# Fitting a nanobody to the QdtA cupin domain

This site asks a binder to do two kinds of chemistry at once: cover exposed aliphatic side chains and prolines, and satisfy nearby carboxylates that are costly to strip of water. The target is a sugar 3,4-ketoisomerase QdtA cupin domain-containing protein from Methylobacterium. However plausible they look, the structures and binding effects here are computed, not measured.

Target sequence: MIYREIIEGADLVPQVVHSDARGNLVSFEEFGNVPFCPKRVFVIMSDRPGQDRGGHANSCDELISVISGAVTIEIDNGRTRSSVRLDSFDEALWIRAGILIVLKDFAPGTALVVCASERYEDTRHFDRPRMIVKRLVCPA

Starting nanobody: QLQLVESGGGLVQAGGSLRLSCTASGSVLAMYWFRQGPGKEREFVAVIRWGSGRTYYVDSVKGRFTISRDNAKNTLYLQMNSLKSEDTAVYYCAAVGETNIREPYWGKGTRVTVSS

Predicted complex (target, then binder):
């Protein structure tokens, strides 16, 4: 794994950003920017002050991208806790299945794009970290 | 295919300095330095995000090593100061390209030996 590991099961992953005088364009072309095969993409919009999100471990992998604003993500793999501030378009946080996360300290106007490896109806939630050793194969 | 060519390795006395270079043949999202010491596994040293210039370092080199880039030459650098014997290793350049981040590219490595 060449990405930047934060803790076992959580990595910062480089993202494609195209910038010019009009702003930034972030592309998910054929999901070549995602380290797994996504089944779902969803957006988190923060418009409520002081509201944390998460507090669960999911049965799927997620790639969390900040496309506006910034967020702090607390990460717990059952052995180690850490946190990371996502505030740049050119990196995203890859969370493996079973890692517990809390999203907190949203900057005003924050929008996150999340790619997930399972459909919503197939996703289980756990109250504690339950690291799932899973090899995801995505066709090249 | 993206190709990476390292240079700048050599023999240096402890406390000395050395600068490594790596030229990439195409577009990259991030470039890395890794190293492998005698009898050890390859370990992360530093990374620079090509667009933003954001950098990260392994704790053991913070304050001594500086990763940087020259966009015009598509070249990565590692400035190594205050070298210690434990910095002796083969240093590898690595990169992630724009089309598939799951397929990293590696250089052949350049040897750095720090003598007492």
């Amino acid at each position: 794994m060449i990405y930047r590991e934060i803790i076992e099961g959580a990595d910062l992953v480089p993202q494609v950003v195209h910038s010019d005088a009009r702003g930034n364009l972030v592309s998910f072309e054929e999901f070549g920017n995602v380290p797994f095969c996504p089944k779902r993409v969803f957006v988190i919009m923060s418009d409520r002050p002081g509201q944390d999100r998460g507090g669960h471990a999911n049965s799927c992998d997620e790639l969390i991208s900040v496309i506006s604003g910034a967020v702090t993500i607390e990460i717990d793999n059952g052995r180690t806790r850490s946190s990371v501030r996502l505030d740049s378009f050119d990196e995203a946080l890859w969370i493996r299945a079973g890692i517990l996360i809390v999203l907190k300290d949203f900057a005003p106007g924050t929008a996150l794009v999340v790619c997930a490896s399972e459909r919503y109806e197939d996703t289980r939630h756990f109250d504690r970290p339950r690291m799932i050793v899973k090899r995801l194969v995505c066709p090249a | 295919q993206l190709q990476l060519v390292e240079s700048g390795g050599g023999l240096v006395q402890a406390g000395g300095s050395l600068r490594l270079s790596c030229t990439a043949s195409g577009s990259v999202l991030a470039m890395y330095w890794f190293r492998q010491g005698p009898g050890k596994e390859r370990e992360f040293v530093a990374v620079i995000r090509w667009g933003s210039g954001r950098t990260y370092y392994v704790d053991s080199v913070k304050g001594r090593f500086t990763i940087s880039r020259d966009n015009a030459k598509n070249t990565l650098y590692l400035q190594m100061n205050s070298l210690k014997s434990e910095d002796t290793a083969v240093y590898y350049c690595a990169a992630v390209g724009e089309t598939n981040i799951r397929e990293p590219y590696w250089g052949k490595g350049t040897r750095v030996t720090v003598s007492s």

Numbering is sequential along each chain, not an antibody scheme. At the start, the binder's CDR1 lies against target Pro14 through Val16, and CDR2 faces target Asp87, Asp90 and Glu91. CDR3 runs along target Gly32 through Pro35 and joins several aromatic residues around target Ile2. Each candidate is built from and compared with the parent, the best design so far.

## Y32D and R54K

With Y32D and R54K, the nanobody is predicted to bind worse. In the parent, binder Tyr32 covers target Ile2 and binder Arg54 forms salt bridges with target Asp87 and Glu91. The candidate has no reliable modelled placement. A carboxylate beside a hydrophobic residue is a likely problem, but the lysine could also contribute.

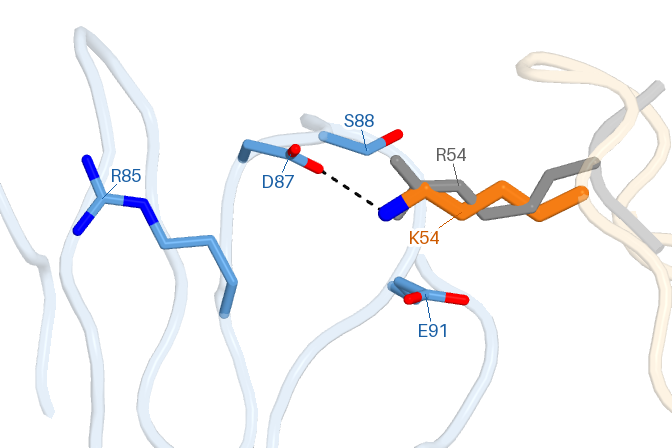
R54K near target Arg85, Asp87, Ser88 and Glu91, with the old side chain gray, the new one orange and target residues blue. Dashes in these pictures mark polar contacts in a single prediction; the text follows the consensus of the predictions, so the two can differ.

## P104K

P104K ranks worse. Binder Pro104, late in CDR3, rests against target Ile2, and the lysine version yields no trustworthy complex. A long, charged side chain probably suits this nonpolar spot poorly.

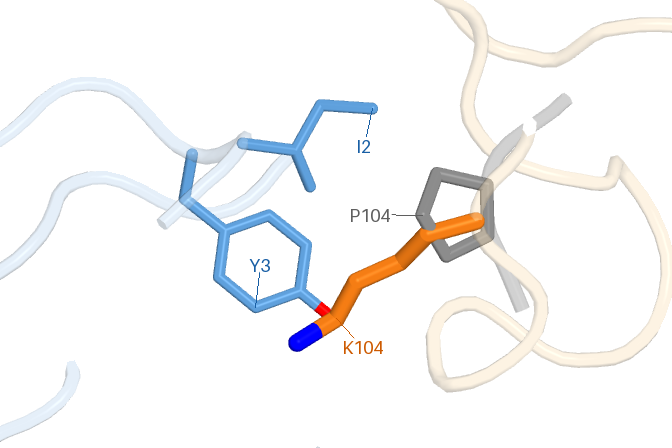
P104K beside target Ile2 and Tyr3.

## S52T

S52T ranks about the same, so the parent stays. Binder Ser52 hydrogen bonds to target Asp90 through both backbone and side chain. Threonine loses the backbone bond but keeps the other and adds some packing, apparently an even trade.

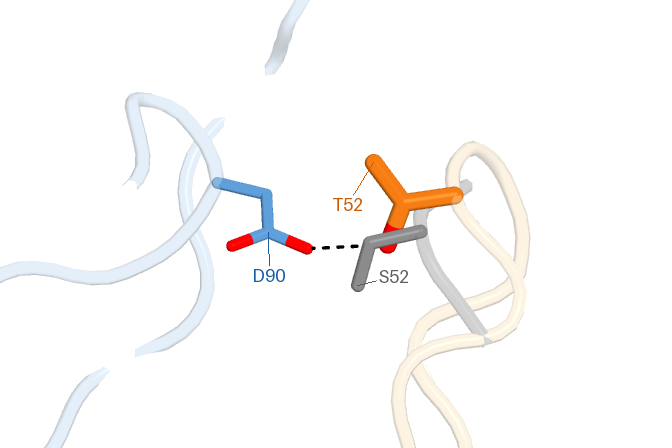
S52T next to target Asp90.

## Y32W and I101V

Y32W plus I101V underperforms in silico. Binder Tyr32 contacts target Ile2, while binder Ile101 sits among target Tyr3, Val13, Asn33 and Val34. The candidate cannot be placed with confidence. Tryptophan may be too bulky, though this pair cannot separate the two effects.

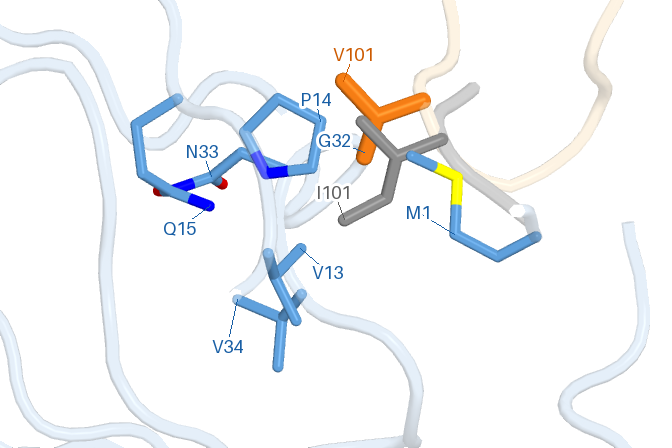
I101V with target Val13, Pro14, Asn33 and Val34 nearby.

## R49Y and I101V

Pairing R49Y with I101V gives a predicted gain, and both mutations carry forward. Binder Arg49 touches target Pro14 and forms a salt bridge with Glu91. Tyrosine keeps the proline contact, hydrogen bonds to Glu91 and lies against both Asp90 and Glu91. A ring tipped with a hydroxyl plausibly suits this border between nonpolar and acidic surface.

Binder Val101 keeps the backbone hydrogen bonds to target Tyr3 and Gly32, while trading packing against Tyr3 for Pro35. This comparison credits neither mutation alone.

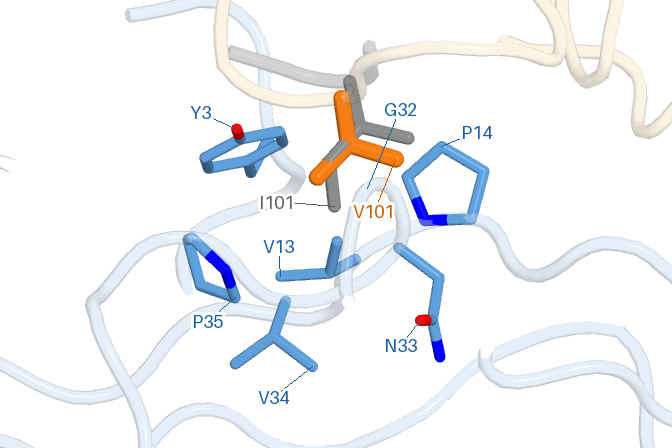
I101V among target Tyr3, Val13, Pro14 and Gly32 through Pro35.

## V101S

V101S leaves predicted binding essentially unchanged and is not kept. Serine gives up valine's nonpolar contacts but hydrogen bonds to the backbone of target Pro14 and Gly32, while binder Leu29 and Ala30 lose touch with Pro14. The new polar bonds may offset the lost packing.

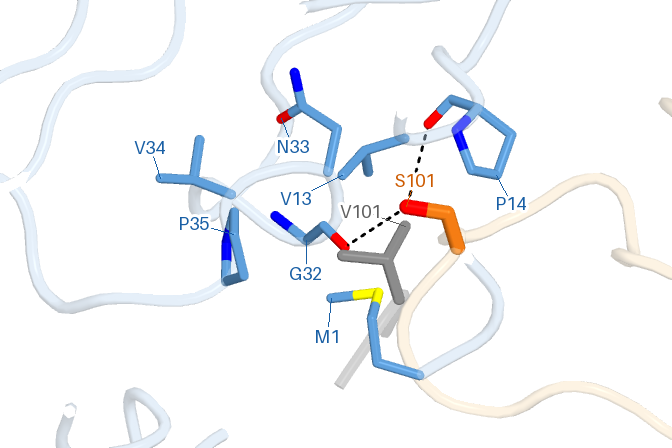
V101S near target Val13, Pro14 and Gly32 through Pro35.

## Y49P

Y49P is predicted to bind far more weakly. Proline removes the ring and hydroxyl that binder Tyr49 presents to target Pro14, Asp90 and Glu91, and no dependable binding mode emerges. Its constrained backbone may also distort CDR2.

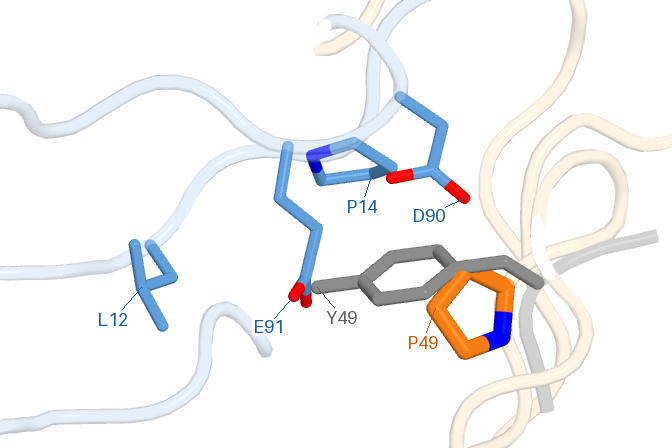
Y49P facing target Leu12, Pro14, Asp90 and Glu91.

## T99D and N100H

Together, T99D and N100H rank level with the parent, which is retained. Both original CDR3 residues only graze target Gly32, and neither replacement holds a lasting contact. Elsewhere, binder Arg102 gains contacts with target Met1 and Gly32 as CDR1 loses Pro14 and Gln15, changes that may cancel.

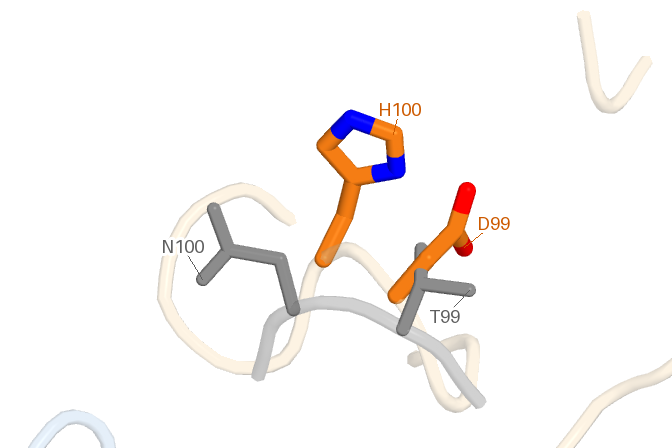
T99D and N100H, with the old binder laid onto the new pose and no target residue close enough to draw.

## P104V

P104V is predicted to bind far more tightly and becomes the parent. Valine meets target Ile2 as proline does, and binder Val96 now reaches target Tyr3, while binder Arg54 loses its links to target Asp87 and Ser88. These contacts do not explain so large a gain. A branched side chain may fit Ile2 more snugly, or removing proline may let CDR3 settle.

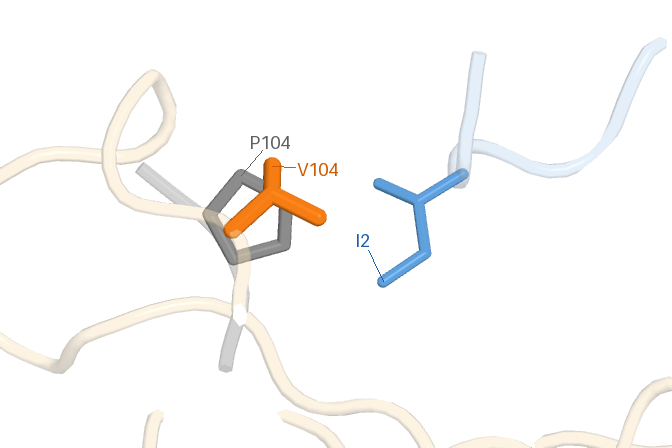
P104V against target Ile2.

## R54L and N100L

R54L with N100L brings a large predicted loss. Leucine cannot replace the salt bridges from binder Arg54 to target Asp90 and Glu91, and the modelled complex becomes uncertain. Because binder Asn100 only brushes target Gly32, the lost charge is the likelier cause, though it is not isolated.

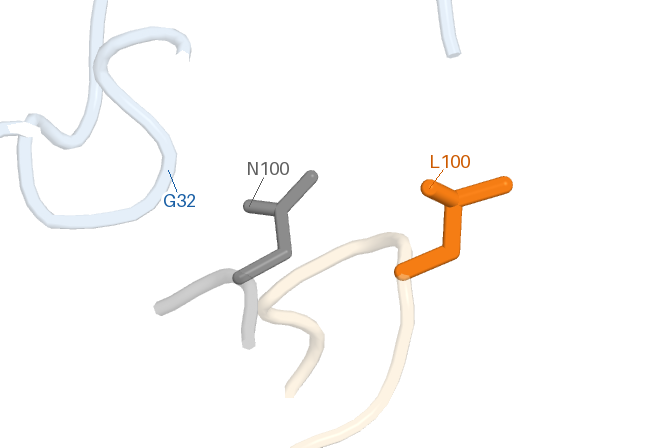
N100L near target Gly32, with the variant laid onto the earlier design's pose.

## A95G and R102Y

The candidate carrying A95G and R102Y ranks far worse. Binder Arg102 lies against target Pro35 and Cys138; tyrosine keeps Pro35 and hydrogen bonds to its backbone, but loses Cys138. Glycine removes binder Ala95's marginal contact with target Ile2 and may loosen the base of CDR3. That would fit the packing lost at binder Ala94, Val96 and Val101, but either mutation could be responsible.

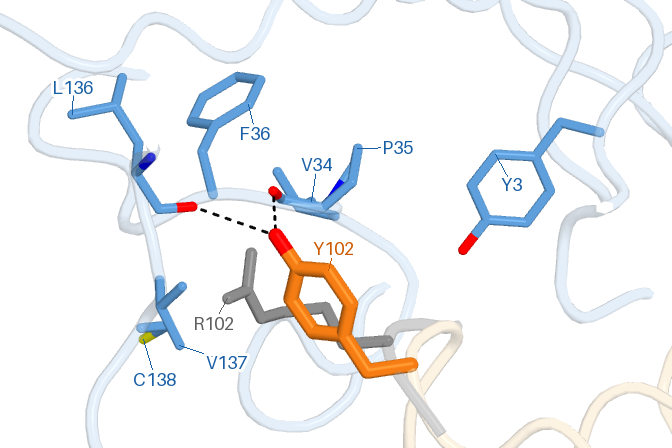
R102Y near target Val34, Pro35, Phe36 and Cys138.

## Y49Q and V101L

Combining Y49Q and V101L underperforms badly in silico. Binder Gln49 still touches target Pro14 and Asp90 but loses tyrosine's hold on Glu91. Binder Leu101 keeps the backbone bonds yet sheds packing with target Tyr3, Val34 and Pro35, and binder Val96 loses target Ile2 and Pro14. Contacts thin out around both mutations, so both may matter.

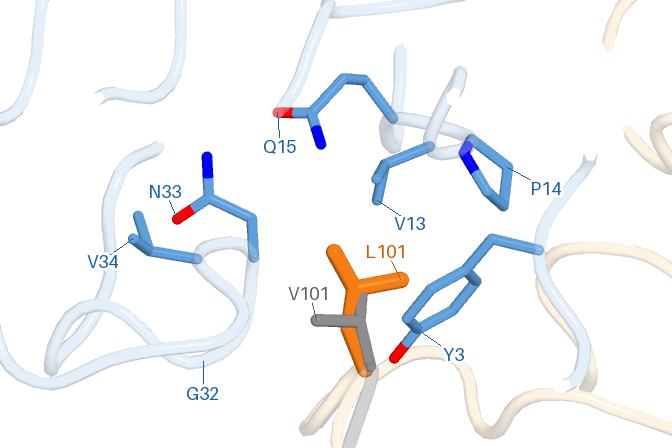
V101L among target Tyr3, Val13, Asn33 and Val34.

## V101I

Restoring isoleucine with V101I is predicted to bind worse. It keeps all of valine's partners and adds target Pro14, but binder Val96 loses target Tyr3 and binder Trp106 loses target Ile2. The extra carbon may nudge neighbors out of place. This single mutation shows that valine is favored over isoleucine in the current parent, despite touching less of the target.

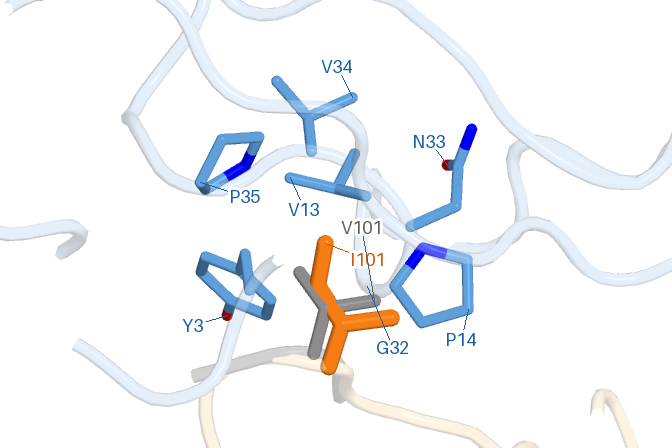
V101I beside target Tyr3, Val13, Pro14 and Gly32 through Pro35.

## S52H and R102W

A large predicted loss follows from S52H and R102W. Binder His52 retains serine's interactions with target Asp90. Binder Trp102 keeps target Pro35 but exchanges Cys138 for Met1 and a hydrogen bond to the Gly32 backbone. The nanobody shifts, and CDR1 loses target Pro14 and Gln15. Both candidates with an aromatic at binder position 102 fare poorly, although each carries another mutation.

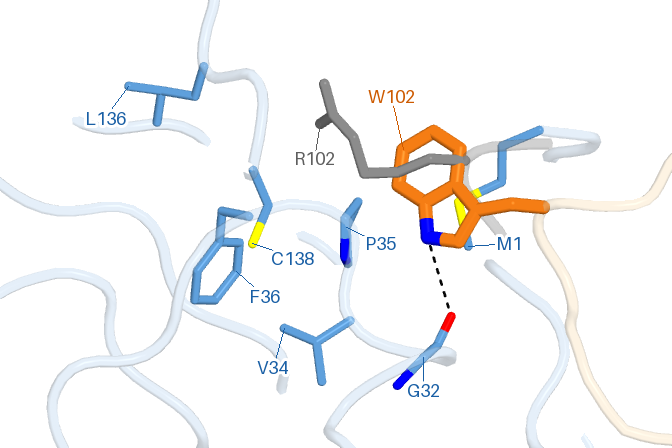
R102W near target Met1, Gly32, Pro35 and Cys138.

## G51N and V96I

G51N with V96I outperforms the parent in silico, and both are kept. Binder Asn51 lightly touches target Val16 and Val17, where glycine has no stable contact. Binder Ile96 meets the same target residues as valine: Ile2, Tyr3 and Pro14. It may fill that space more fully, even as binder Ala94 and Trp106 lose contact with target Ile2, but the gain belongs to the pair.

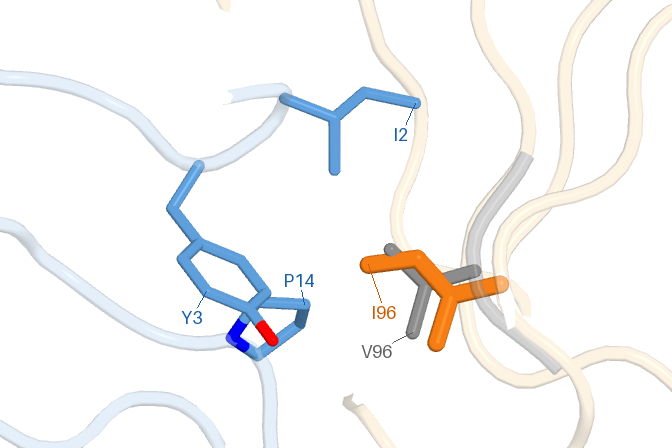
V96I among target Ile2, Tyr3 and Pro14.

## N51W and N100Q

N51W and N100Q make no appreciable predicted difference, and the parent stands. Binder Trp51 turns a glancing contact into packing against target Val16, while binder Gln100 skims target Gly32 as asparagine does. Added contact at this edge seems to buy little.

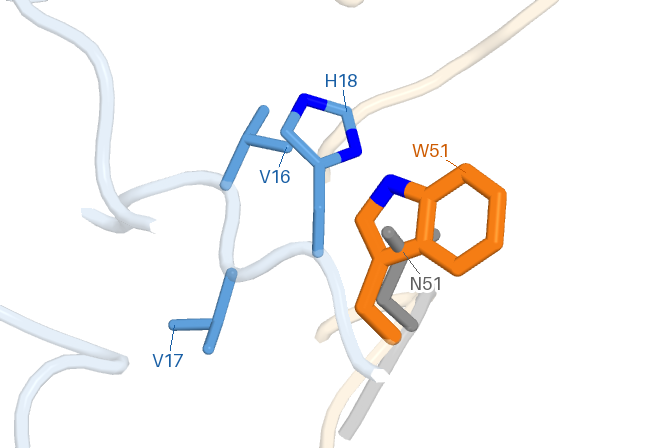
N51W beside target Val16, Val17 and His18.

## N51Y and R54N

With N51Y and R54N, the candidate is predicted to bind more weakly. Binder Tyr51 gains packing with target Val16 and His18. However, binder Asn54 offers only a hydrogen bond to target Asp90 in place of arginine's salt bridges, and binder Tyr56 loses its bond to target Glu91. Since tryptophan is tolerated at position 51, the missing charge is the stronger suspect.

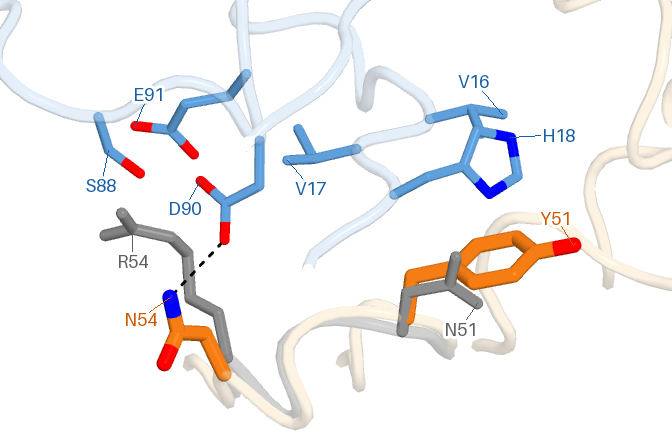
R54N and N51Y with target Val16 through His18, Ser88, Asp90 and Glu91.

## The design with R49Y, G51N, V96I, I101V and P104V

The best design overall carries these five mutations. It ranks far better than the start, and its interface is predicted with confidence.

Final nanobody: QLQLVESGGGLVQAGGSLRLSCTASGSVLAMYWFRQGPGKEREFVAVIYWNSGRTYYVDSVKGRFTISRDNAKNTLYLQMNSLKSEDTAVYYCAAIGETNVREVYWGKGTRVTVSS

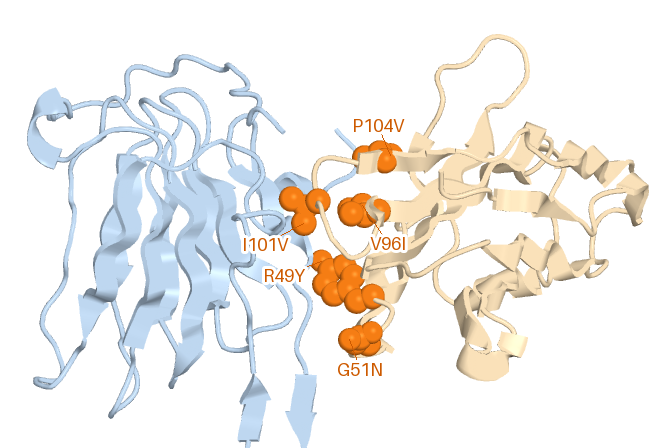
The whole final complex, with the target pale blue, the binder pale orange and side chains that differ from the start as orange spheres.

## What this target wants

The predictions favor closely fitted nonpolar side chains around target Ile2, supplied by binder Tyr32, Phe34, Ile96 and Val104, with the valine giving the clearest single gain. Binder Leu29 and Ala30 help cover target Pro14. Binder position 101 makes backbone bonds to target Tyr3 and Gly32 and favors a compact side chain: valine beats isoleucine, and serine is tolerated.

Facing target Asp90 and Glu91, the predictions favor tyrosine at binder position 49 and arginine at 54, supported by the hydroxyls of binder Ser52 and Tyr56. Binder Arg102 is best left against target Pro35 and Cys138, although the evidence for both arginines comes from paired mutations. Binder positions 51, 99 and 100 appear more forgiving.

The predictions argue against charge beside target Ile2, proline at binder position 49, a neutral residue at 54, and extra bulk at 101 or an aromatic ring at 102.